Scientist: The target is a bacterial DUF1579 domain-containing protein.

Target sequence: MKLLLSLCIVICALQTSSSANIRLLTIPLVTAQDEKTPPPPCSAEEFSQFDFWVGEWTATWSDTIHGYNTVTKPYDRCVILENFDAHPGGQLKGMSVSTYSIPHKKWKQTWVDNSGAYLDFEGGMVADSMILSRTAIGKDGNKFQQRMVWYNITHEAFDWNWQNSRDDGKTWKTAWQIRYSRK

Starting minibinder: MEFTEEEKEAMKFMTPKERKELLSMMKQMENFKEAIEENDDGGMFELRYESAKKHVKKLVKKVKRRR

All structures and binding outcomes here are computed predictions, not measurements.

How does K20N/M25Y/H55I fare?

Colleague: It scores far below the starting design, which remains the working design. Originally, binder Lys20 forms a salt bridge with target Asp63, while Met25 and His55 rest against target Ile65. The variant cannot be placed reliably on the target, so its contacts are unknown, and no single mutation can be blamed.

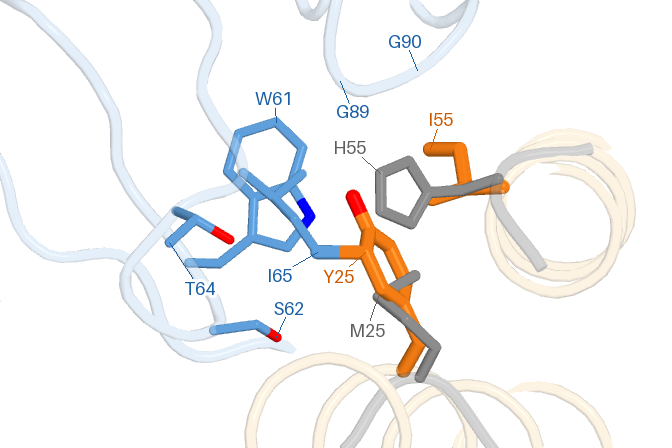
M25Y and H55I near target Ile65 and Gly89, with old side chains gray, new ones orange and target residues blue. The close-ups each come from a single predicted structure, whose polar contacts are dashed; a bond that most other predictions lack is treated as absent in the text.

Scientist: What about R48M?

Colleague: It scores above the start and becomes the working design. In the binder's third helix, Arg48 lay against target Trp176. Methionine keeps that contact and adds target Trp61, Ala86, Gly90 and Leu92, suggesting that this largely nonpolar pocket prefers a flexible, uncharged side chain. Hydrogen bonds from the binder's second helix also rearrange.

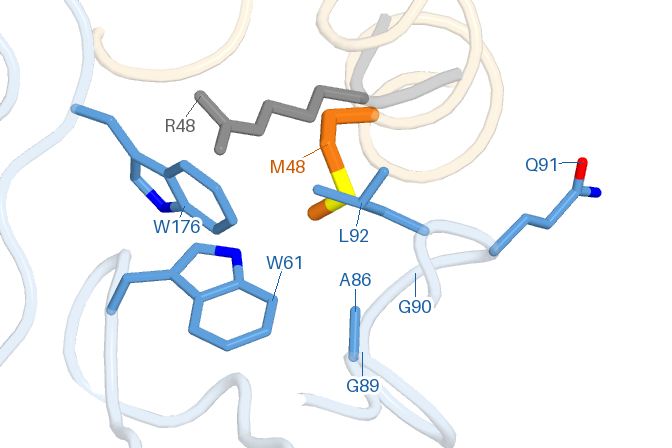
R48M among target Trp61, Ala86, Leu92 and Trp176.

Scientist: What does N39D do?

Colleague: It scores level with the working design and is not kept. Either side chain at this binder loop position hydrogen-bonds to target Gln146. Aspartate adds contact with target Phe144, and one nearby backbone hydrogen bond replaces another, with no evident net benefit.

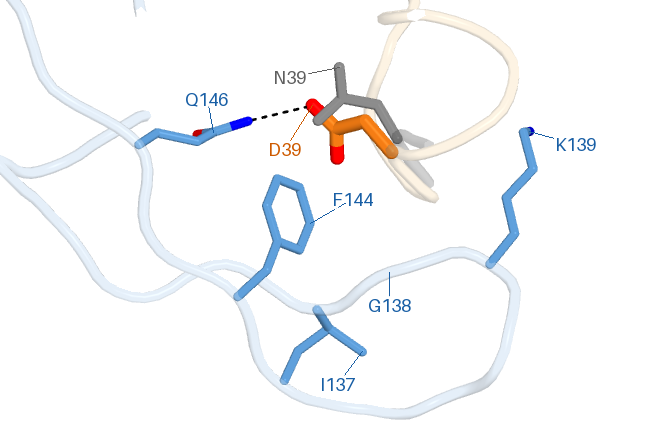
N39D beside target Phe144 and Gln146.

Scientist: And E37R?

Colleague: The score is about the same, so Glu37 stays. Both residues only graze target Lys139 from the second helix, which may be why reversing the charge matters little.

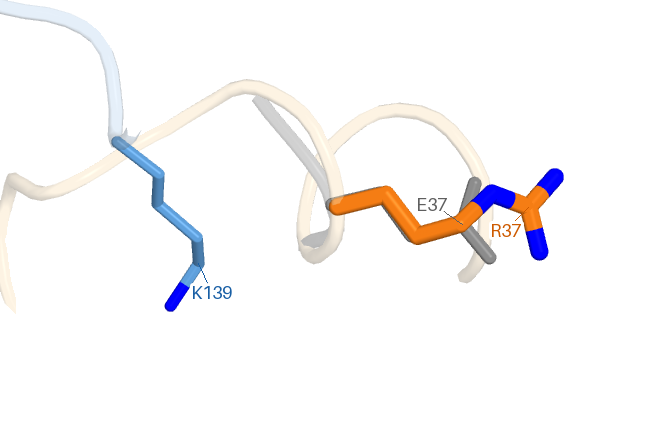
E37R near target Lys139.

Scientist: How does K54L compare?

Colleague: It scores on a par with the working design and is set aside. Binder Lys54, in the third helix, merely brushes target Gln91, and leucine finds no lasting partner. The added hydrophobic surface apparently has nothing to cover.

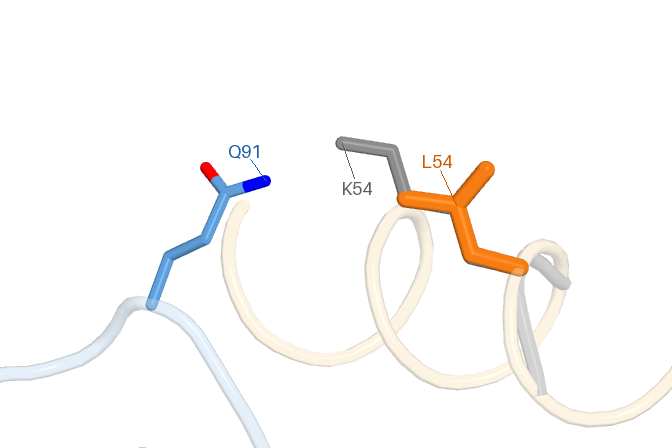
K54L near target Gln91.

Scientist: What happens with E38D?

Colleague: The score holds steady, and Glu38 remains. At the end of the second helix, glutamate bonds with target Lys139 and Asn164 and forms a salt bridge with Lys173. The shorter aspartate instead meets target Phe144 and pairs with Arg166, plausibly an even trade.

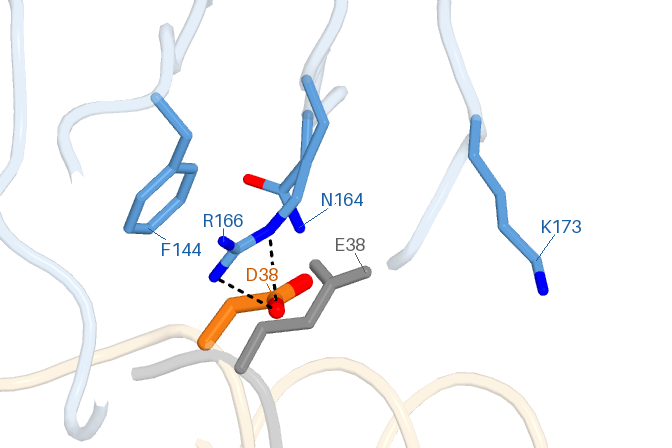
E38D among target Phe144, Asn164, Arg166 and Lys173.

Scientist: And D41T?

Colleague: It scores alongside the working design and is not adopted. Binder Asp41, in the loop, forms a salt bridge with target Arg134. Threonine leans on target Leu119 and Trp162 instead, while binder Asp40 takes over the bridge, perhaps masking the loss.

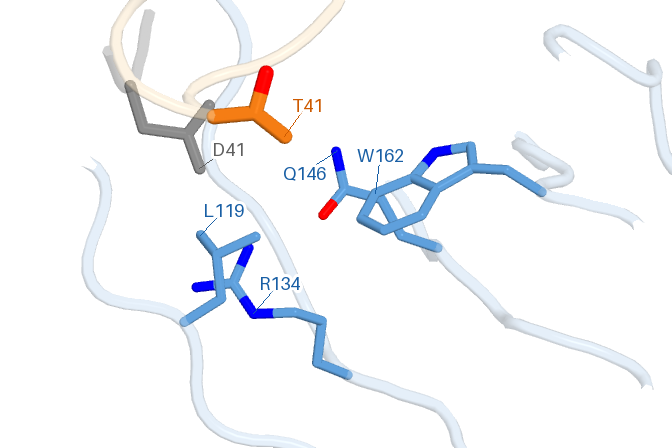
D41T near target Leu119, Arg134 and Trp162.

Scientist: What comes of E21Q/E38K/M44I?

Colleague: It scores about even, so none carries forward. Binder Gln21 adds a hydrogen bond to its existing neighbor, target Thr64. Lys38 loses glutamate's links to target Asn164 and Lys173 but retains the backbone bond to Lys139. In the third helix, Ile44 keeps target Leu92 and Trp162, exchanges Trp111 for Ala117 and loses the bond to Ser115. Gains and losses may cancel.

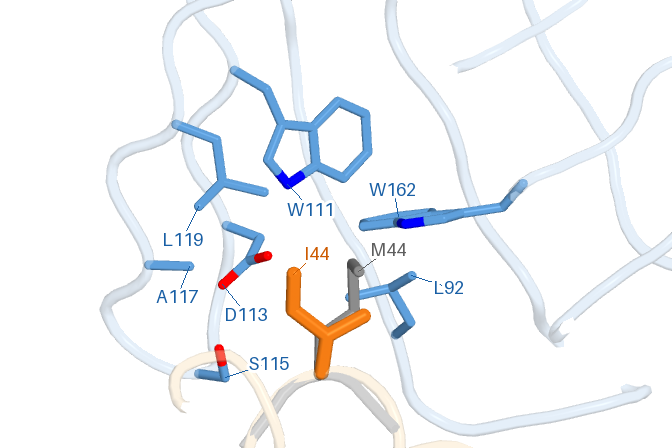
M44I among target Leu92, Trp111, Ala117 and Trp162.

Scientist: How about E21N/F32L/L47H?

Colleague: That variant scores far below the working design and is dropped. Binder Phe32, in the second helix, sits against target Trp176, whereas leucine only skims Ala175. Binder Asn21 hydrogen-bonds to target Thr64, and His47 gains hydrogen bonds to target Asn114 while losing leucine's contact with Gln91. Lost aromatic packing is a plausible cause, but the mutations are not separated.

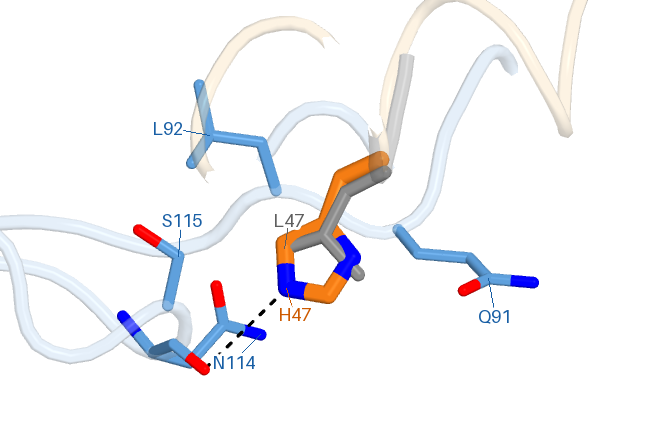
L47H beside target Gln91, Leu92, Asn114 and Ser115.

Scientist: What about S24A/A35E/D40A?

Colleague: This scores above the working design and replaces it, so these mutations join R48M. Binder Ala35 hardly reached the target from the second helix; the longer glutamate hydrogen-bonds to target Trp162 and Asn164 and lies against Ala175. In the loop, Asp40 touched target Lys139, whereas alanine settles against Ile137 with a backbone hydrogen bond. Binder Ala24 still touches target Ser62 but gives up serine's hydrogen bond. The new bonds may outweigh the losses here and elsewhere, though the credit belongs to the set.

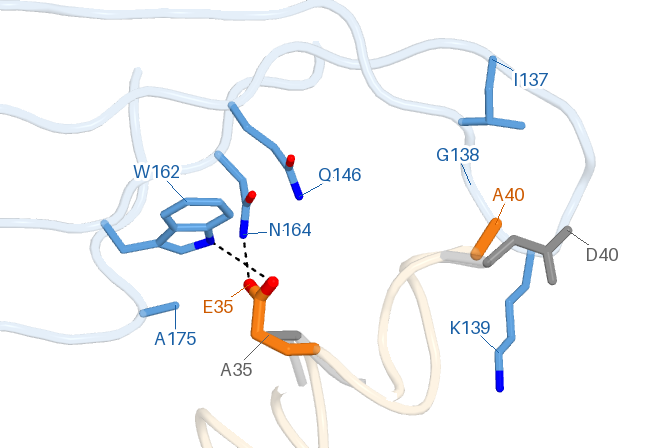
A35E and D40A near target Ile137, Trp162 and Asn164.

Scientist: What does M44I do alone?

Colleague: It scores level with the new working design, so Met44 stays. Isoleucine keeps target Leu92 and adds Ala117 and Leu119, but the backbone bond to Ser115 disappears. This patch seems to accept either hydrophobic shape.

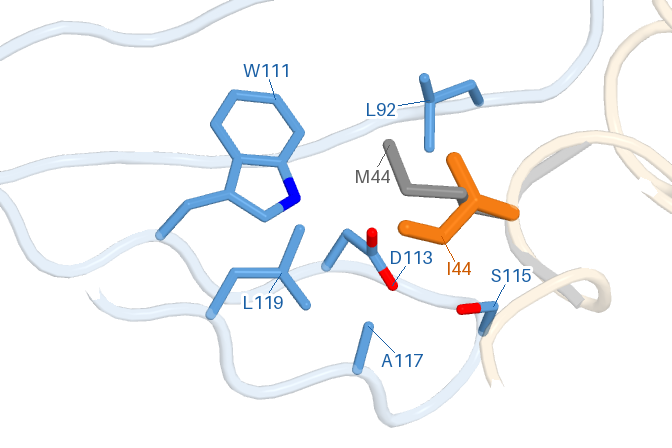
M44I among target Leu92, Ser115, Ala117 and Leu119.

Scientist: And E38L/M44I/L47K?

Colleague: It scores much the same and is not kept. Binder Leu38 trades the salt bridge with target Arg166 for packing against Phe144 and Asn164. Ile44 again reaches target Ala117 and Leu119, while Lys47 preserves leucine's contacts and bonds to the backbone of target Asn114. The additions may simply offset the lost bridge.

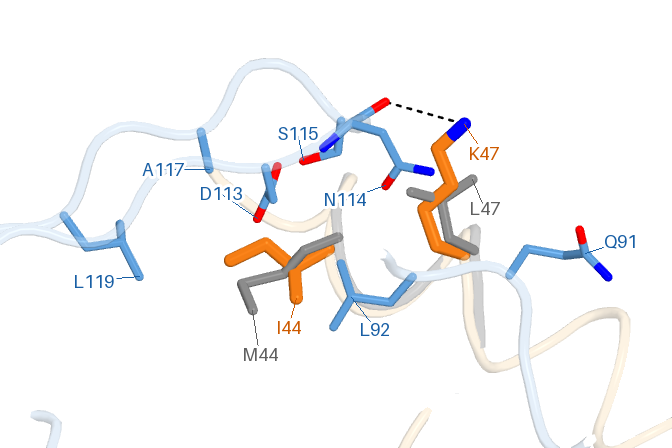
L47K and M44I near target Leu92, Asn114 and Leu119.

Scientist: How does N31L fare?

Colleague: It scores neither above nor below the working design, and Asn31 stays. Both side chains rest on target Ala175 from the second helix, so the greasier residue finds nothing new.

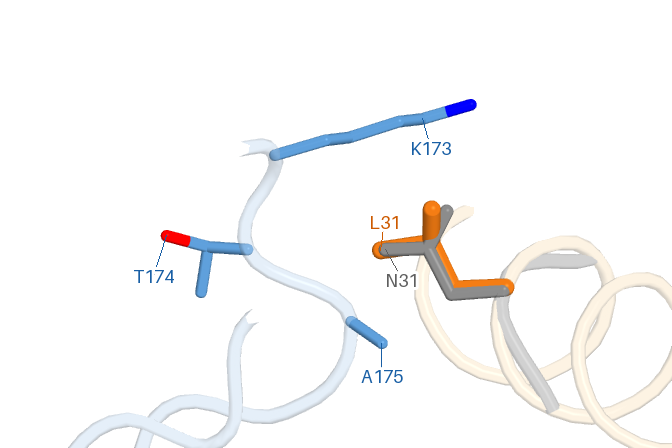
N31L beside target Ala175.

Scientist: And the combination N31L/E38L/M44I?

Colleague: The score is comparable, leaving the working design unchanged. Binder Leu31 stays on target Ala175, Leu38 replaces its salt bridge with packing against target Phe144, Asn164 and Arg166, and Ile44 adds target Ala117. Binder Gln28 and Ala40 lose some packing, possibly balancing those gains.

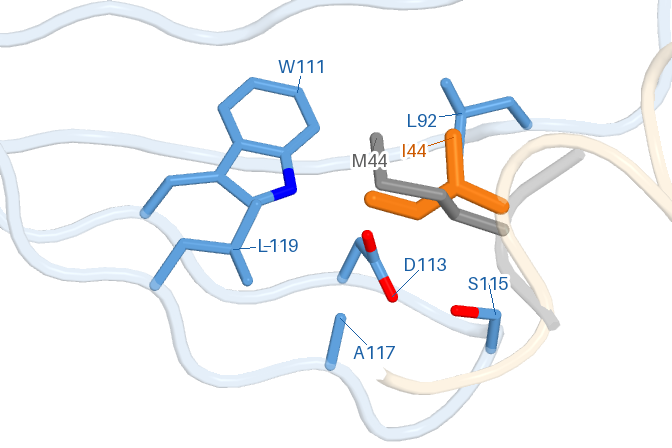
M44I near target Leu92, Ser115 and Ala117.

Scientist: What happens with A24T/F32L/I36K?

Colleague: It scores below the working design and is discarded. Binder Thr24 still touches target Ser62, and Lys36 keeps the backbone bond to target Lys139. Leu32, however, loses target Trp176, and binder Gln28 loses both that tryptophan and its bond to target Ala175. F32L thus recurs in a poorer variant, which casts suspicion on it without isolating it.

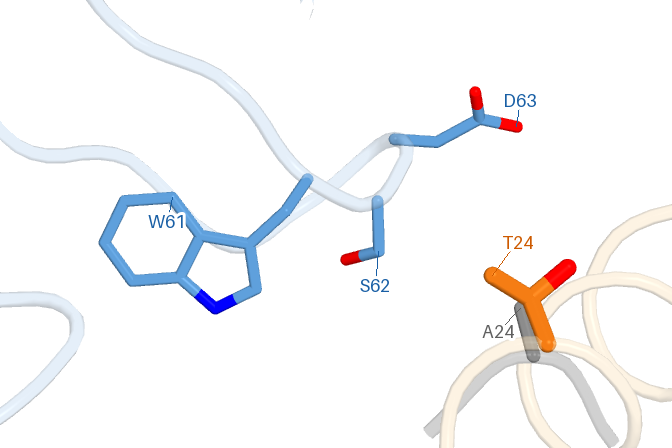
A24T beside target Trp61, Ser62 and Asp63.

Scientist: What about L47K by itself?

Colleague: It scores even with the working design, so Leu47 remains. From the third helix, both residues contact target Gln91, Leu92, Asn114 and Ser115. Lysine's long carbon chain probably stands in for leucine, and its extra hydrogen bond to the backbone of target Asn114 brings no clear predicted gain.

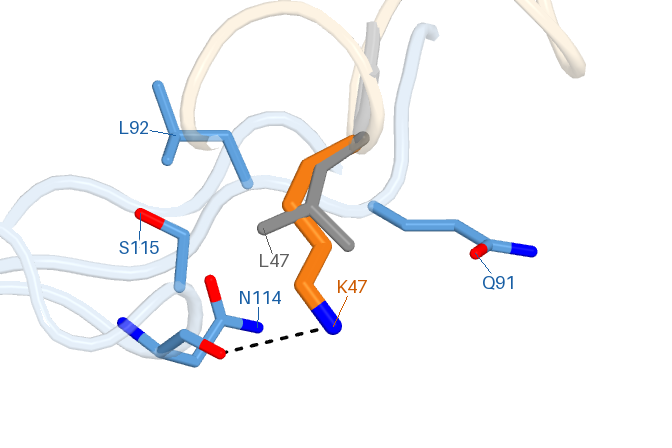
L47K among target Gln91, Leu92, Asn114 and Ser115.

Scientist: Which design comes out best overall?

Colleague: The one carrying S24A/A35E/D40A/R48M, which scores far above the start and has a confidently predicted interface.

Final sequence: MEFTEEEKEAMKFMTPKERKELLAMMKQMENFKEEIEENADGGMFELMYESAKKHVKKLVKKVKRRR

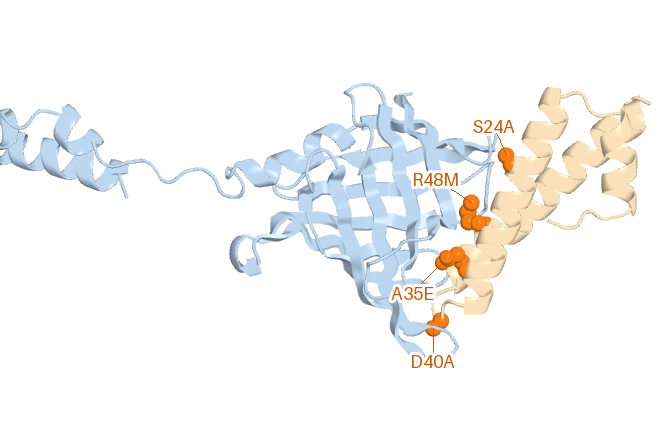
The final complex, with the target pale blue, the binder pale orange and the side chains changed by S24A/A35E/D40A/R48M as orange spheres.

Scientist: So what does this target want from a binder?

Colleague: The predictions favor nonpolar packing around target Trp61, Leu92 and Trp176. The clearest evidence is methionine in place of arginine at binder position 48. Phenylalanine at 32 probably helps cover the same Trp176. Binder position 44 accepts methionine or isoleucine, and 47 accepts leucine or lysine, all offering aliphatic surface to target Leu92.

Beside that core, they favor binder Glu35 reaching target Trp162 and Asn164, with alanines at 24 and 40, the latter pairing its backbone with target Ile137. Those mutations are supported only as a group. Binder positions 31, 37, 38, 39, 41 and 54 tolerate the substitutions tried, but extra hydrophobicity or altered charge there brings no predicted benefit.

The predictions argue against K20N/M25Y/H55I, which alters the edge facing target Asp63 and Ile65, and against the combinations that shrink binder Phe32 to leucine and take it off target Trp176.